# Side-chain changes in a minibinder directed at an HTH arsR-type domain-containing protein

The target was an HTH arsR-type domain-containing protein, represented by this sequence: MNAMDVALICKALGDANRLEIVQMLSDGEKCGCKLLERFEITQPTLSHHMKILVGCGLVNDRKEGKWHHYSLNCETLMNYKHFIESLTCLGCGDGDCCK

The starting binder had this sequence: GKVIIFKSWDEADDFFEDNIDYEKMEGLSANEGEIVFLEQLVKLMEDRDLSEIRFYDEDDPSYRITKEEAEKMIAELKAQ

Here is the predicted structure of the unmutated complex.
């Protein structure tokens, strides 16, 4: 996963509503109806957020007729976390530099 | 006024992507973002003489919105 892919994910997660959606999906696939109930928003607003999350690769969209079922892409999430975890400060091994 | 009926989610998404400035909603709370969306929707409906938008070709009241309903929702959200 390169820096451009990660930057797209960072932009997607730079919204508190989308962060909460990702948290809701962490325990399993959910229909769009459940997300609408949680946020008390209209369908176009939900579709906007989900397009961003799907477009960055964090969320899979499974269409079943007129229903959308959303789930986290675990591989994308793991790769994103790996990239962020690789960001480090030299000299923070055993010292006090992070205090 | 006119009624628009979307027969698929893709059709509706294309319409809103072409007519709503979603950048204005970024970084806002859910309530604030929805107000910004609804204000743009009311303006769009006025400009095009639309009285109602339906999200399906079937009768499902959960997926339709009138200009009056949008204005009521704005007022309710602002009162919170």

All structures, and the effect of every sequence change on the interface, were inferred from computational predictions rather than measured.

## The first helix and the loop that follows it

The first trial, p.Glu26Leu, caused the modelled interface to deteriorate relative to the parent, the best design up to that point. The binder's loop residue Glu26 had formed a salt bridge with target Arg18 and a hydrogen bond with target His48, despite lying near the like charge of target Asp15. Leucine only grazed Asp15, and binder Glu17 and Met25 lost contact with target Lys51 and Thr45, respectively. The glutamate's polar interactions apparently outweighed any repulsion.

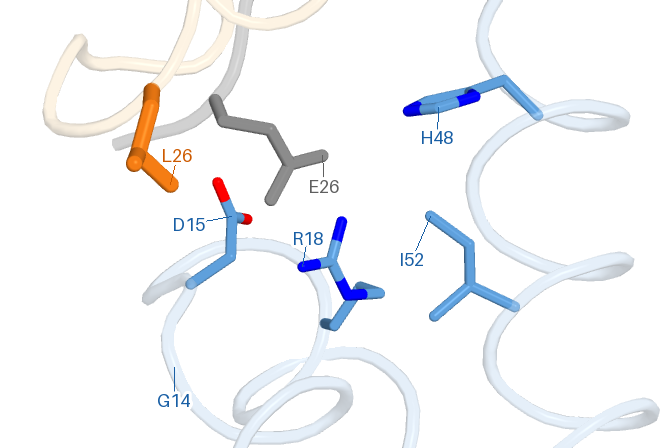
The p.Glu26Leu swap, with the old side chain in gray, the new one in orange, and target residues including Asp15, Arg18 and His48 in blue. These views use one predicted model apiece and draw its polar contacts as dashes; the discussion ignores those that don't recur across predictions.

With p.Phe16Tyr, the modelled interface improved, and this variant became the parent. Both rings, projecting from the binder's first helix, rested against target Pro44, a common pairing of aromatic residue and proline. The added hydroxyl found no target partner, and contacts elsewhere with target Pro44, Lys63 and Lys66 were lost, so the contacts did not explain the gain.

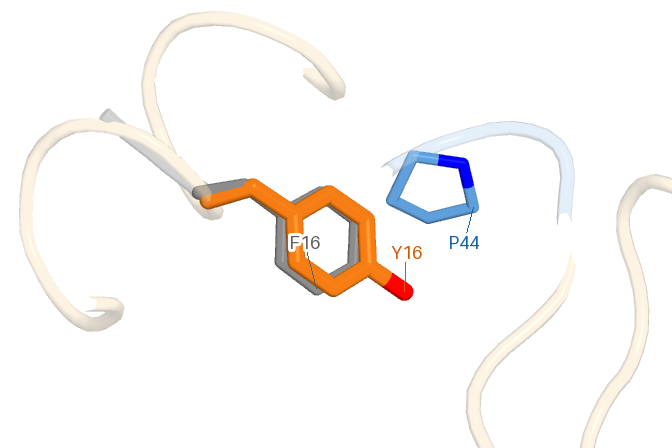
The p.Phe16Tyr swap beside target Pro44.

The paired loop swaps p.Met25Tyr/p.Ser62Tyr made the modelled interface deteriorate sharply. Binder Met25 had lain against target Thr45, whereas its replacement lay against target His48. Binder Tyr62 reached target Leu36, where serine had made no lasting contact. Leaving Thr45 may have cost more than the new packing returned, although the trial did not separate the swaps.

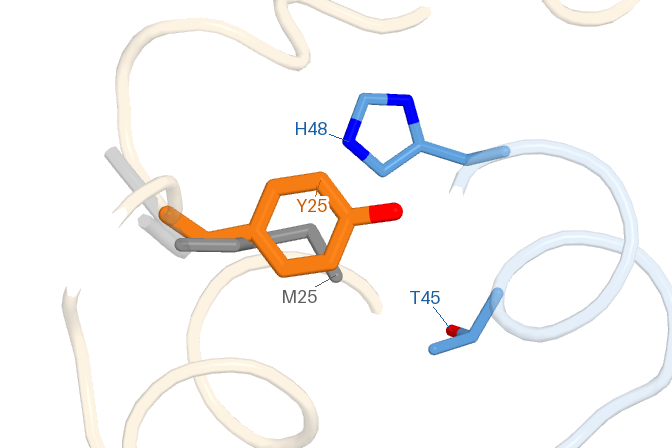
The p.Met25Tyr swap with target Thr45 and His48.

A large deterioration of the modelled interface also followed p.Asp10Phe/p.Leu28Asn. In the binder's first helix, Asp10 had only brushed target Lys63, and phenylalanine made no stable contact. In the loop, the backbone hydrogen bond from binder residue 28 to target Asn17 disappeared. Leucine may have helped position that backbone, but the bulky replacement for Asp10 could also have been responsible.

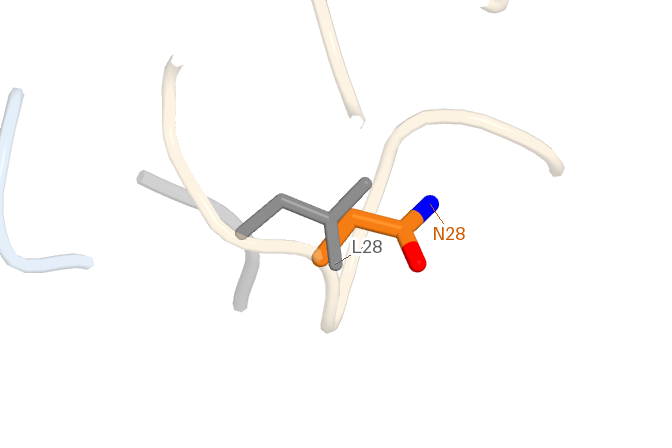
The p.Leu28Asn swap, with no target residue near enough to be drawn.

## The second helix and the surrounding contacts

The swap p.Ala30Lys improved the modelled interface and was carried forward with Tyr16. This position in the binder's second helix kept its backbone hydrogen bond to target Asn17. Lysine additionally packed against target Phe39 and Ile41 and hydrogen-bonded to the Phe39 backbone. It probably suited the site because its long hydrocarbon stem can cover nonpolar surface while its tip reaches a carbonyl. Elsewhere, binder Glu34 gained packing against target Thr45, while binder Trp9 and Met73 lost touch with target His68 and Thr42, respectively.

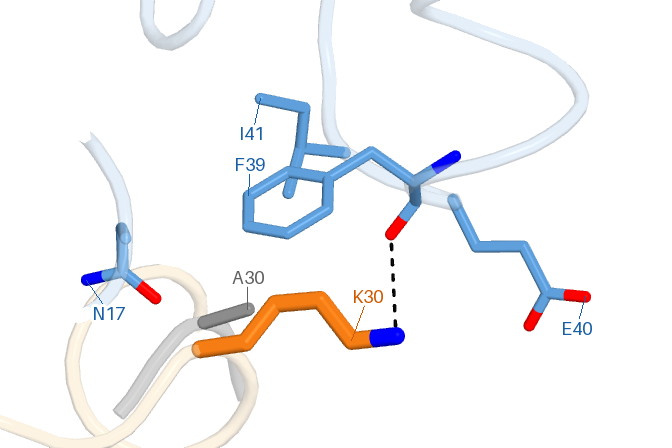
The p.Ala30Lys swap among target Asn17, Phe39, Glu40 and Ile41.

When p.Trp9Leu/p.Glu34Ile was introduced, the modelled interface deteriorated severely. Binder Glu34 had packed against target Ile41, Thr42 and Thr45, hydrogen-bonding to both threonines and to the Thr42 backbone. Isoleucine, whose side chain cannot accept hydrogen bonds, retained only the Ile41 contact. In the binder's first helix, Leu9 touched target His68 but gave up tryptophan's contacts with target Gln43 and Lys66. Loss of the threonine network was a plausible cause, though it was not isolated here.

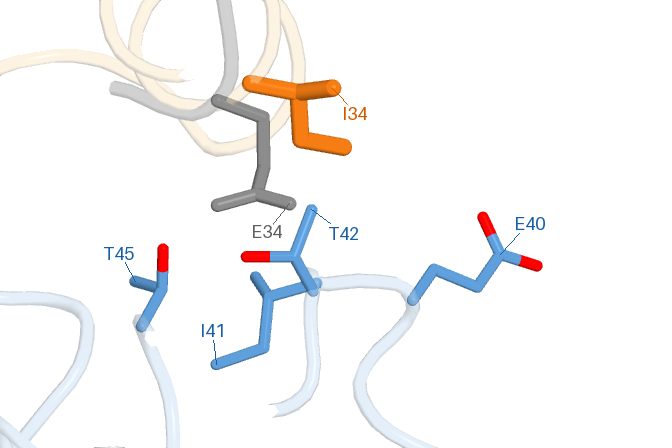
The p.Glu34Ile swap facing target Glu40, Ile41, Thr42 and Thr45.

The next trial, p.Glu26Lys/p.Leu28Phe, produced a steep deterioration in the modelled interface. Neither new loop residue held a contact with the target, so the salt bridge to target Arg18 and the backbone hydrogen bond to target Asn17 were both lost. Lysine brought positive charge toward an arginine and did not pair with nearby target Asp15. Either swap may have loosened the loop.

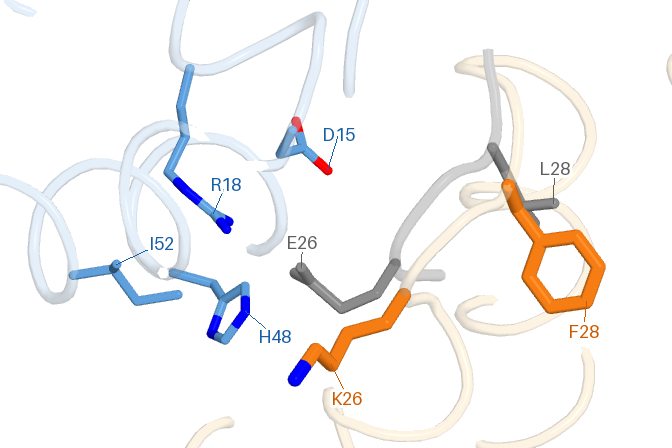
The p.Glu26Lys/p.Leu28Phe swaps with target Asp15, Arg18, His48 and Ile52.

After p.Asp13Gly, the modelled interface deteriorated. Binder Asp13 had hydrogen-bonded to target Ser47, and glycine offered no substitute. Because glycine also tends to destabilize helices, the cost may have reflected both the missing bond and a more flexible first helix.

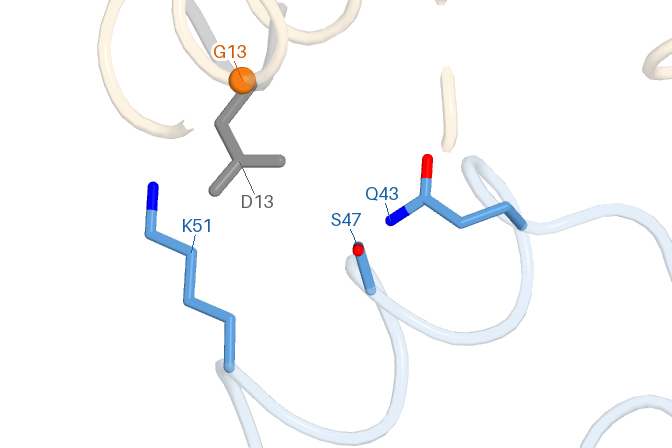
The p.Asp13Gly swap near target Gln43, Ser47 and Lys51.

The swap p.Phe37Tyr left the modelled interface essentially unchanged and was not retained. From the binder's second helix, tyrosine kept the contact with target Pro44 and added one with target Thr42. Binder Asp60 gained a salt bridge to target Lys66 and binder Tyr63 reached Pro44, but binder Asp13 lost its bond to target Ser47. These changes may have offset one another.

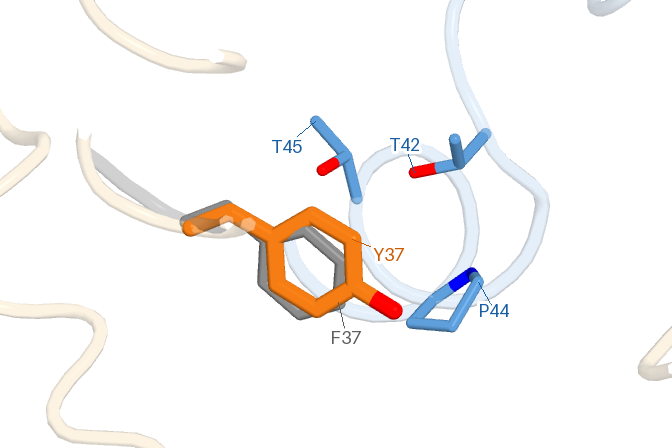
The p.Phe37Tyr swap against target Thr42, Pro44 and Thr45.

Reversing a charge with p.Glu17Lys made little difference to the modelled interface, and the parent was kept. In that parent, Glu17 of the first helix made only glancing contact with target His48 and Lys51, and lysine made none that persisted. The position thus seemed peripheral, although it had formed a salt bridge with Lys51 in the starting design.

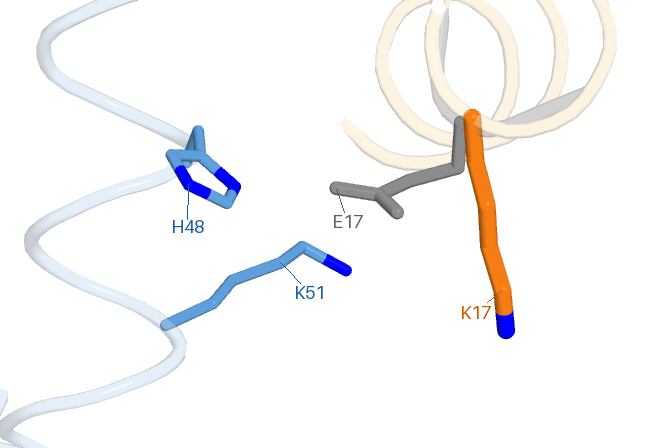
The p.Glu17Lys swap near target His48 and Lys51.

## The acidic contacts and the target surface around Pro44

With p.Asp13Tyr/p.Glu26Asp, the modelled interface deteriorated greatly. Binder Tyr13 packed against target Ser47 and Lys51 but lacked the hydrogen bond to Ser47, and binder Trp9 lost its bond to the backbone of target Lys66. Binder Asp26 remained near the like charge of target Asp15 without bridging to target Arg18. Aspartate was probably too short to reach the arginine, although its share of the outcome could not be determined.

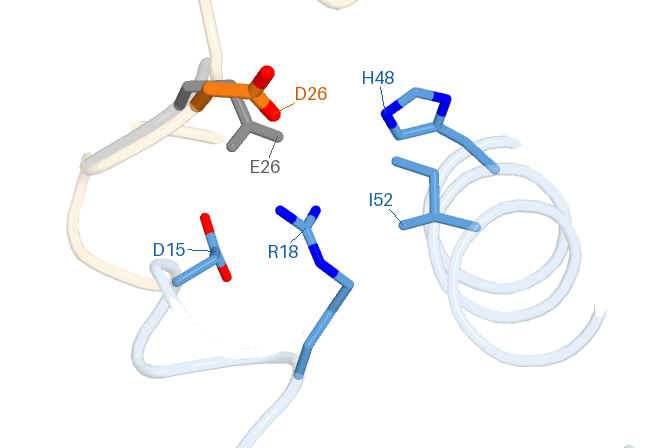
The p.Glu26Asp swap with target Asp15, Arg18, His48 and Ile52.

The combination p.Glu26Lys/p.Asp60Tyr led the modelled interface to deteriorate. Binder Lys26 again forfeited the salt bridge to target Arg18, while binder Tyr60, at a previously unengaged loop position, lay against target Lys66. The decline was smaller than with p.Glu26Lys/p.Leu28Phe, which could mean that keeping Leu28 mattered, that Tyr60 compensated in part, or both.

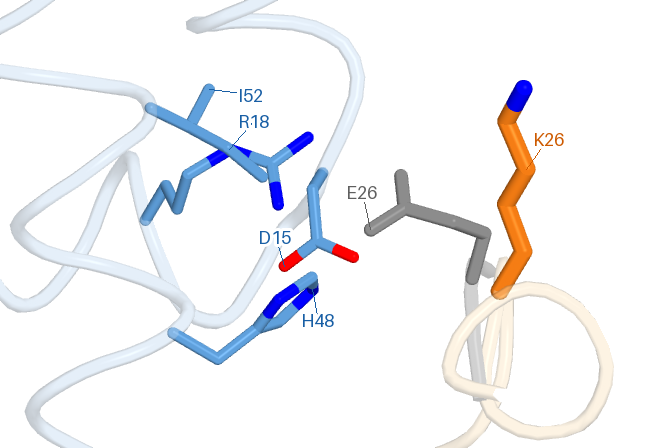
The p.Glu26Lys swap near target Asp15, Arg18, His48 and Ile52.

On its own, p.Glu34Phe brought a severe deterioration of the modelled interface. The binder could no longer be placed reliably on the target, so no new contacts could be assigned. A bulky nonpolar ring cannot reproduce glutamate's hydrogen bonds to target Thr42 and Thr45. Together with the earlier isoleucine variant, this suggested that the polar network anchored the complex.

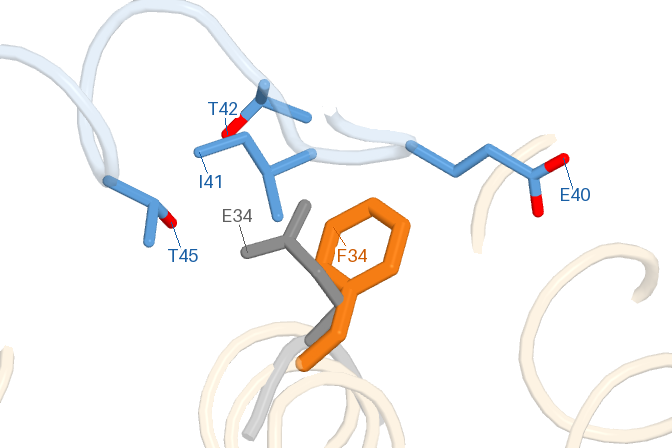
The p.Glu34Phe swap with target Glu40, Ile41, Thr42 and Thr45.

Following p.Phe37Ile, the modelled interface deteriorated. Isoleucine still touched target Pro44, but binder Glu34 no longer packed against target Thr45. Binder Trp9 also rearranged its contacts, losing its hydrogen bond to target Lys66 and gaining interactions with target Gly32, Leu36 and Gln43. Since tyrosine had been tolerated, a flat ring appeared to fit this site better than a branched aliphatic group.

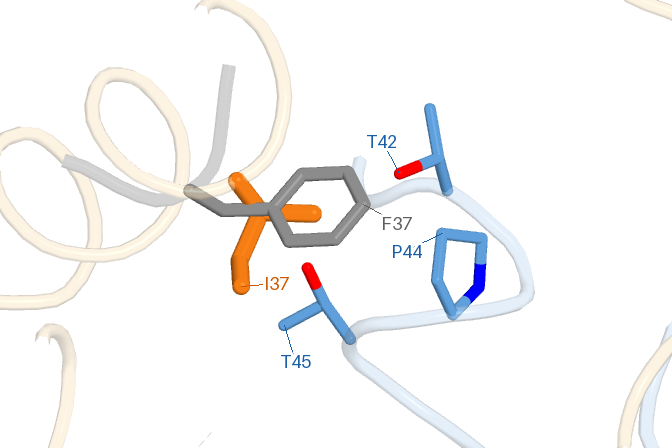
The p.Phe37Ile swap beside target Thr42, Pro44 and Thr45.

The single swap p.Met25Lys made the modelled interface deteriorate sharply. In the binder's loop, methionine's packing against target Thr45 gave way to a hydrogen bond with the same residue. New contacts elsewhere, including a salt bridge from binder Asp10 to target Lys63, did not compensate. Both lysine and the earlier tyrosine abandoned the Thr45 packing, suggesting that a flexible, nonpolar side chain suited this site.

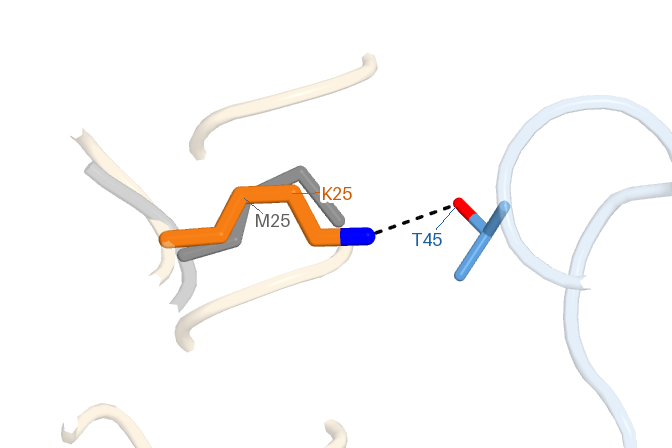
The p.Met25Lys swap next to target Thr45.

## The target's strands and the region around Asn17

With p.Trp9Gln/p.Asp57Trp, the modelled interface improved, and both swaps entered the parent. Binder Trp9 had packed against target Gln43 and Lys66 and bonded to the Lys66 backbone. Glutamine instead hydrogen-bonded to target Ser47 and Tyr70 and lay against target His68. In a binder loop, Trp57 replaced aspartate's salt bridge to Lys66 with packing on that lysine.

Binder Asp10 also regained its salt bridge to target Lys63, and binder Phe55 and Tyr63 reached target Gln43 and Leu36, respectively. The swaps may have been complementary, with the amide satisfying polar groups while the new indole covered the vacated lysine, but neither could be credited alone.

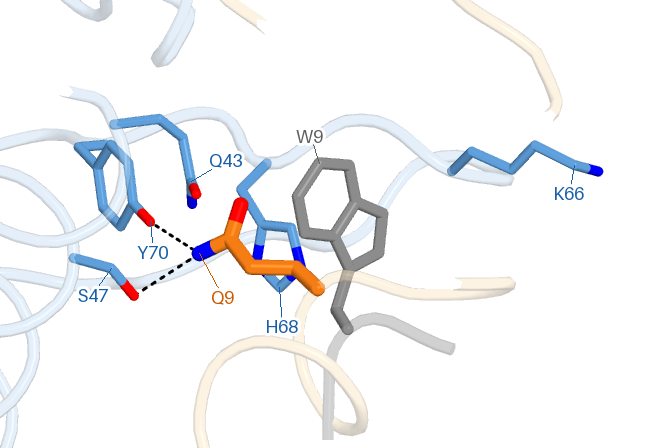
The p.Trp9Gln swap among target Gln43, Ser47, Lys66, His68 and Tyr70.

Applied to this parent, p.Lys30Asn/p.Trp57Tyr caused a large deterioration in the modelled interface. Binder Asn30 hydrogen-bonded to target Asn17 and touched both it and target Ile41, but lost all contact with target Phe39. Binder Tyr57 still lay against target Lys66, while binder Phe37 lost contact with target Thr42. A penalty for asparagine's shorter reach would agree with the earlier gain from lysine, though the smaller ring at position 57 may have contributed.

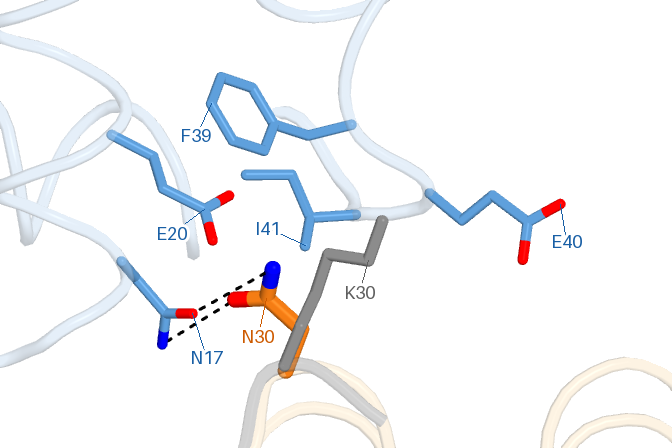
The p.Lys30Asn swap with target residues including Asn17, Phe39 and Ile41.

Under p.Leu28Ile, the modelled interface deteriorated, and the parent was retained. The binder's backbone hydrogen bond to target Asn17 survived, so the contacts offered no explanation. Branching closer to the backbone may have disturbed the loop's shape or its packing within the binder.

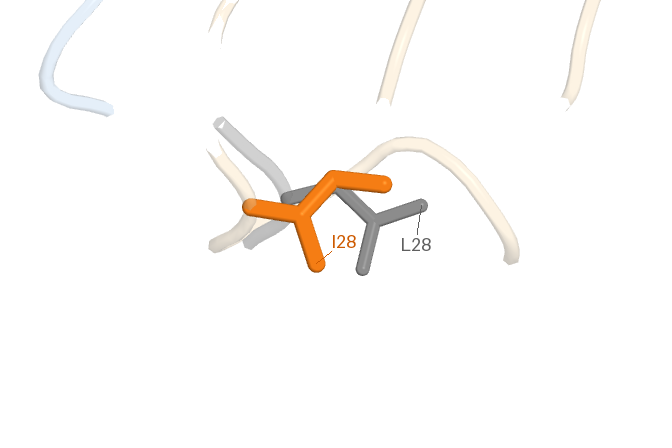
The p.Leu28Ile swap, with no target residue close enough to appear.

## What the target favored in a binder

The best design carried p.Trp9Gln/p.Phe16Tyr/p.Ala30Lys/p.Asp57Trp. Its modelled interface was greatly improved over that of the starting design and was predicted with confidence.

Its sequence was: GKVIIFKSQDEADDFYEDNIDYEKMEGLSKNEGEIVFLEQLVKLMEDRDLSEIRFYWEDDPSYRITKEEAEKMIAELKAQ

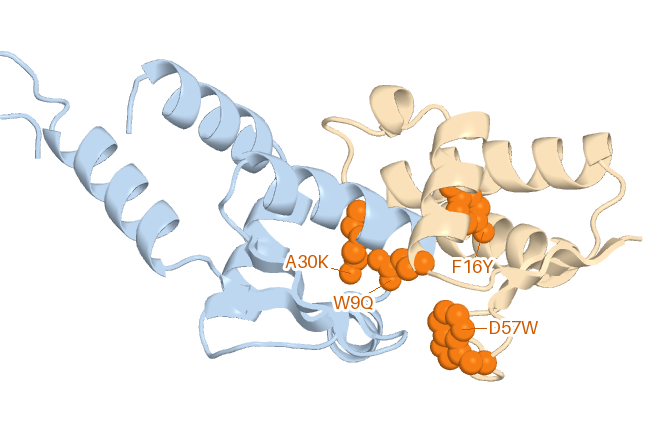
The whole final complex, with the target in pale blue, the binder in pale orange, and side chains that differ from the start as orange spheres.

Around target Thr42, Pro44 and Thr45, the predictions favored a polar anchor flanked by packing residues. Binder Glu34 hydrogen-bonded to the threonines, binder Met25 lay against Thr45, and aromatic rings at binder positions 16 and 37 covered the proline. Tyrosine was preferred at 16, whereas phenylalanine and tyrosine served about equally at 37. Nearby, the predictions favored glutamate at binder position 26 to reach target Arg18, leucine at 28 where the backbone met target Asn17, and lysine at 30 to span target Phe39 and Ile41.

Along the binder's first helix, the predictions favored Asp13 as a hydrogen-bond partner for target Ser47. They also favored binder Gln9, facing target Ser47, His68 and Tyr70, in combination with binder Trp57 against target Lys66. Binder position 17 tolerated a charge reversal.

The predictions disfavored nonpolar replacements for binder Glu26 or Glu34, lysine at 25, glycine at 13, and isoleucine at 28 or 37. Shortening or reversing the charge of Glu26, and shortening Lys30 to asparagine, also appeared unfavorable, though these were seen only in paired swaps. Overall, the predictions favored extending the interface while preserving the glutamate anchors and the packing around them.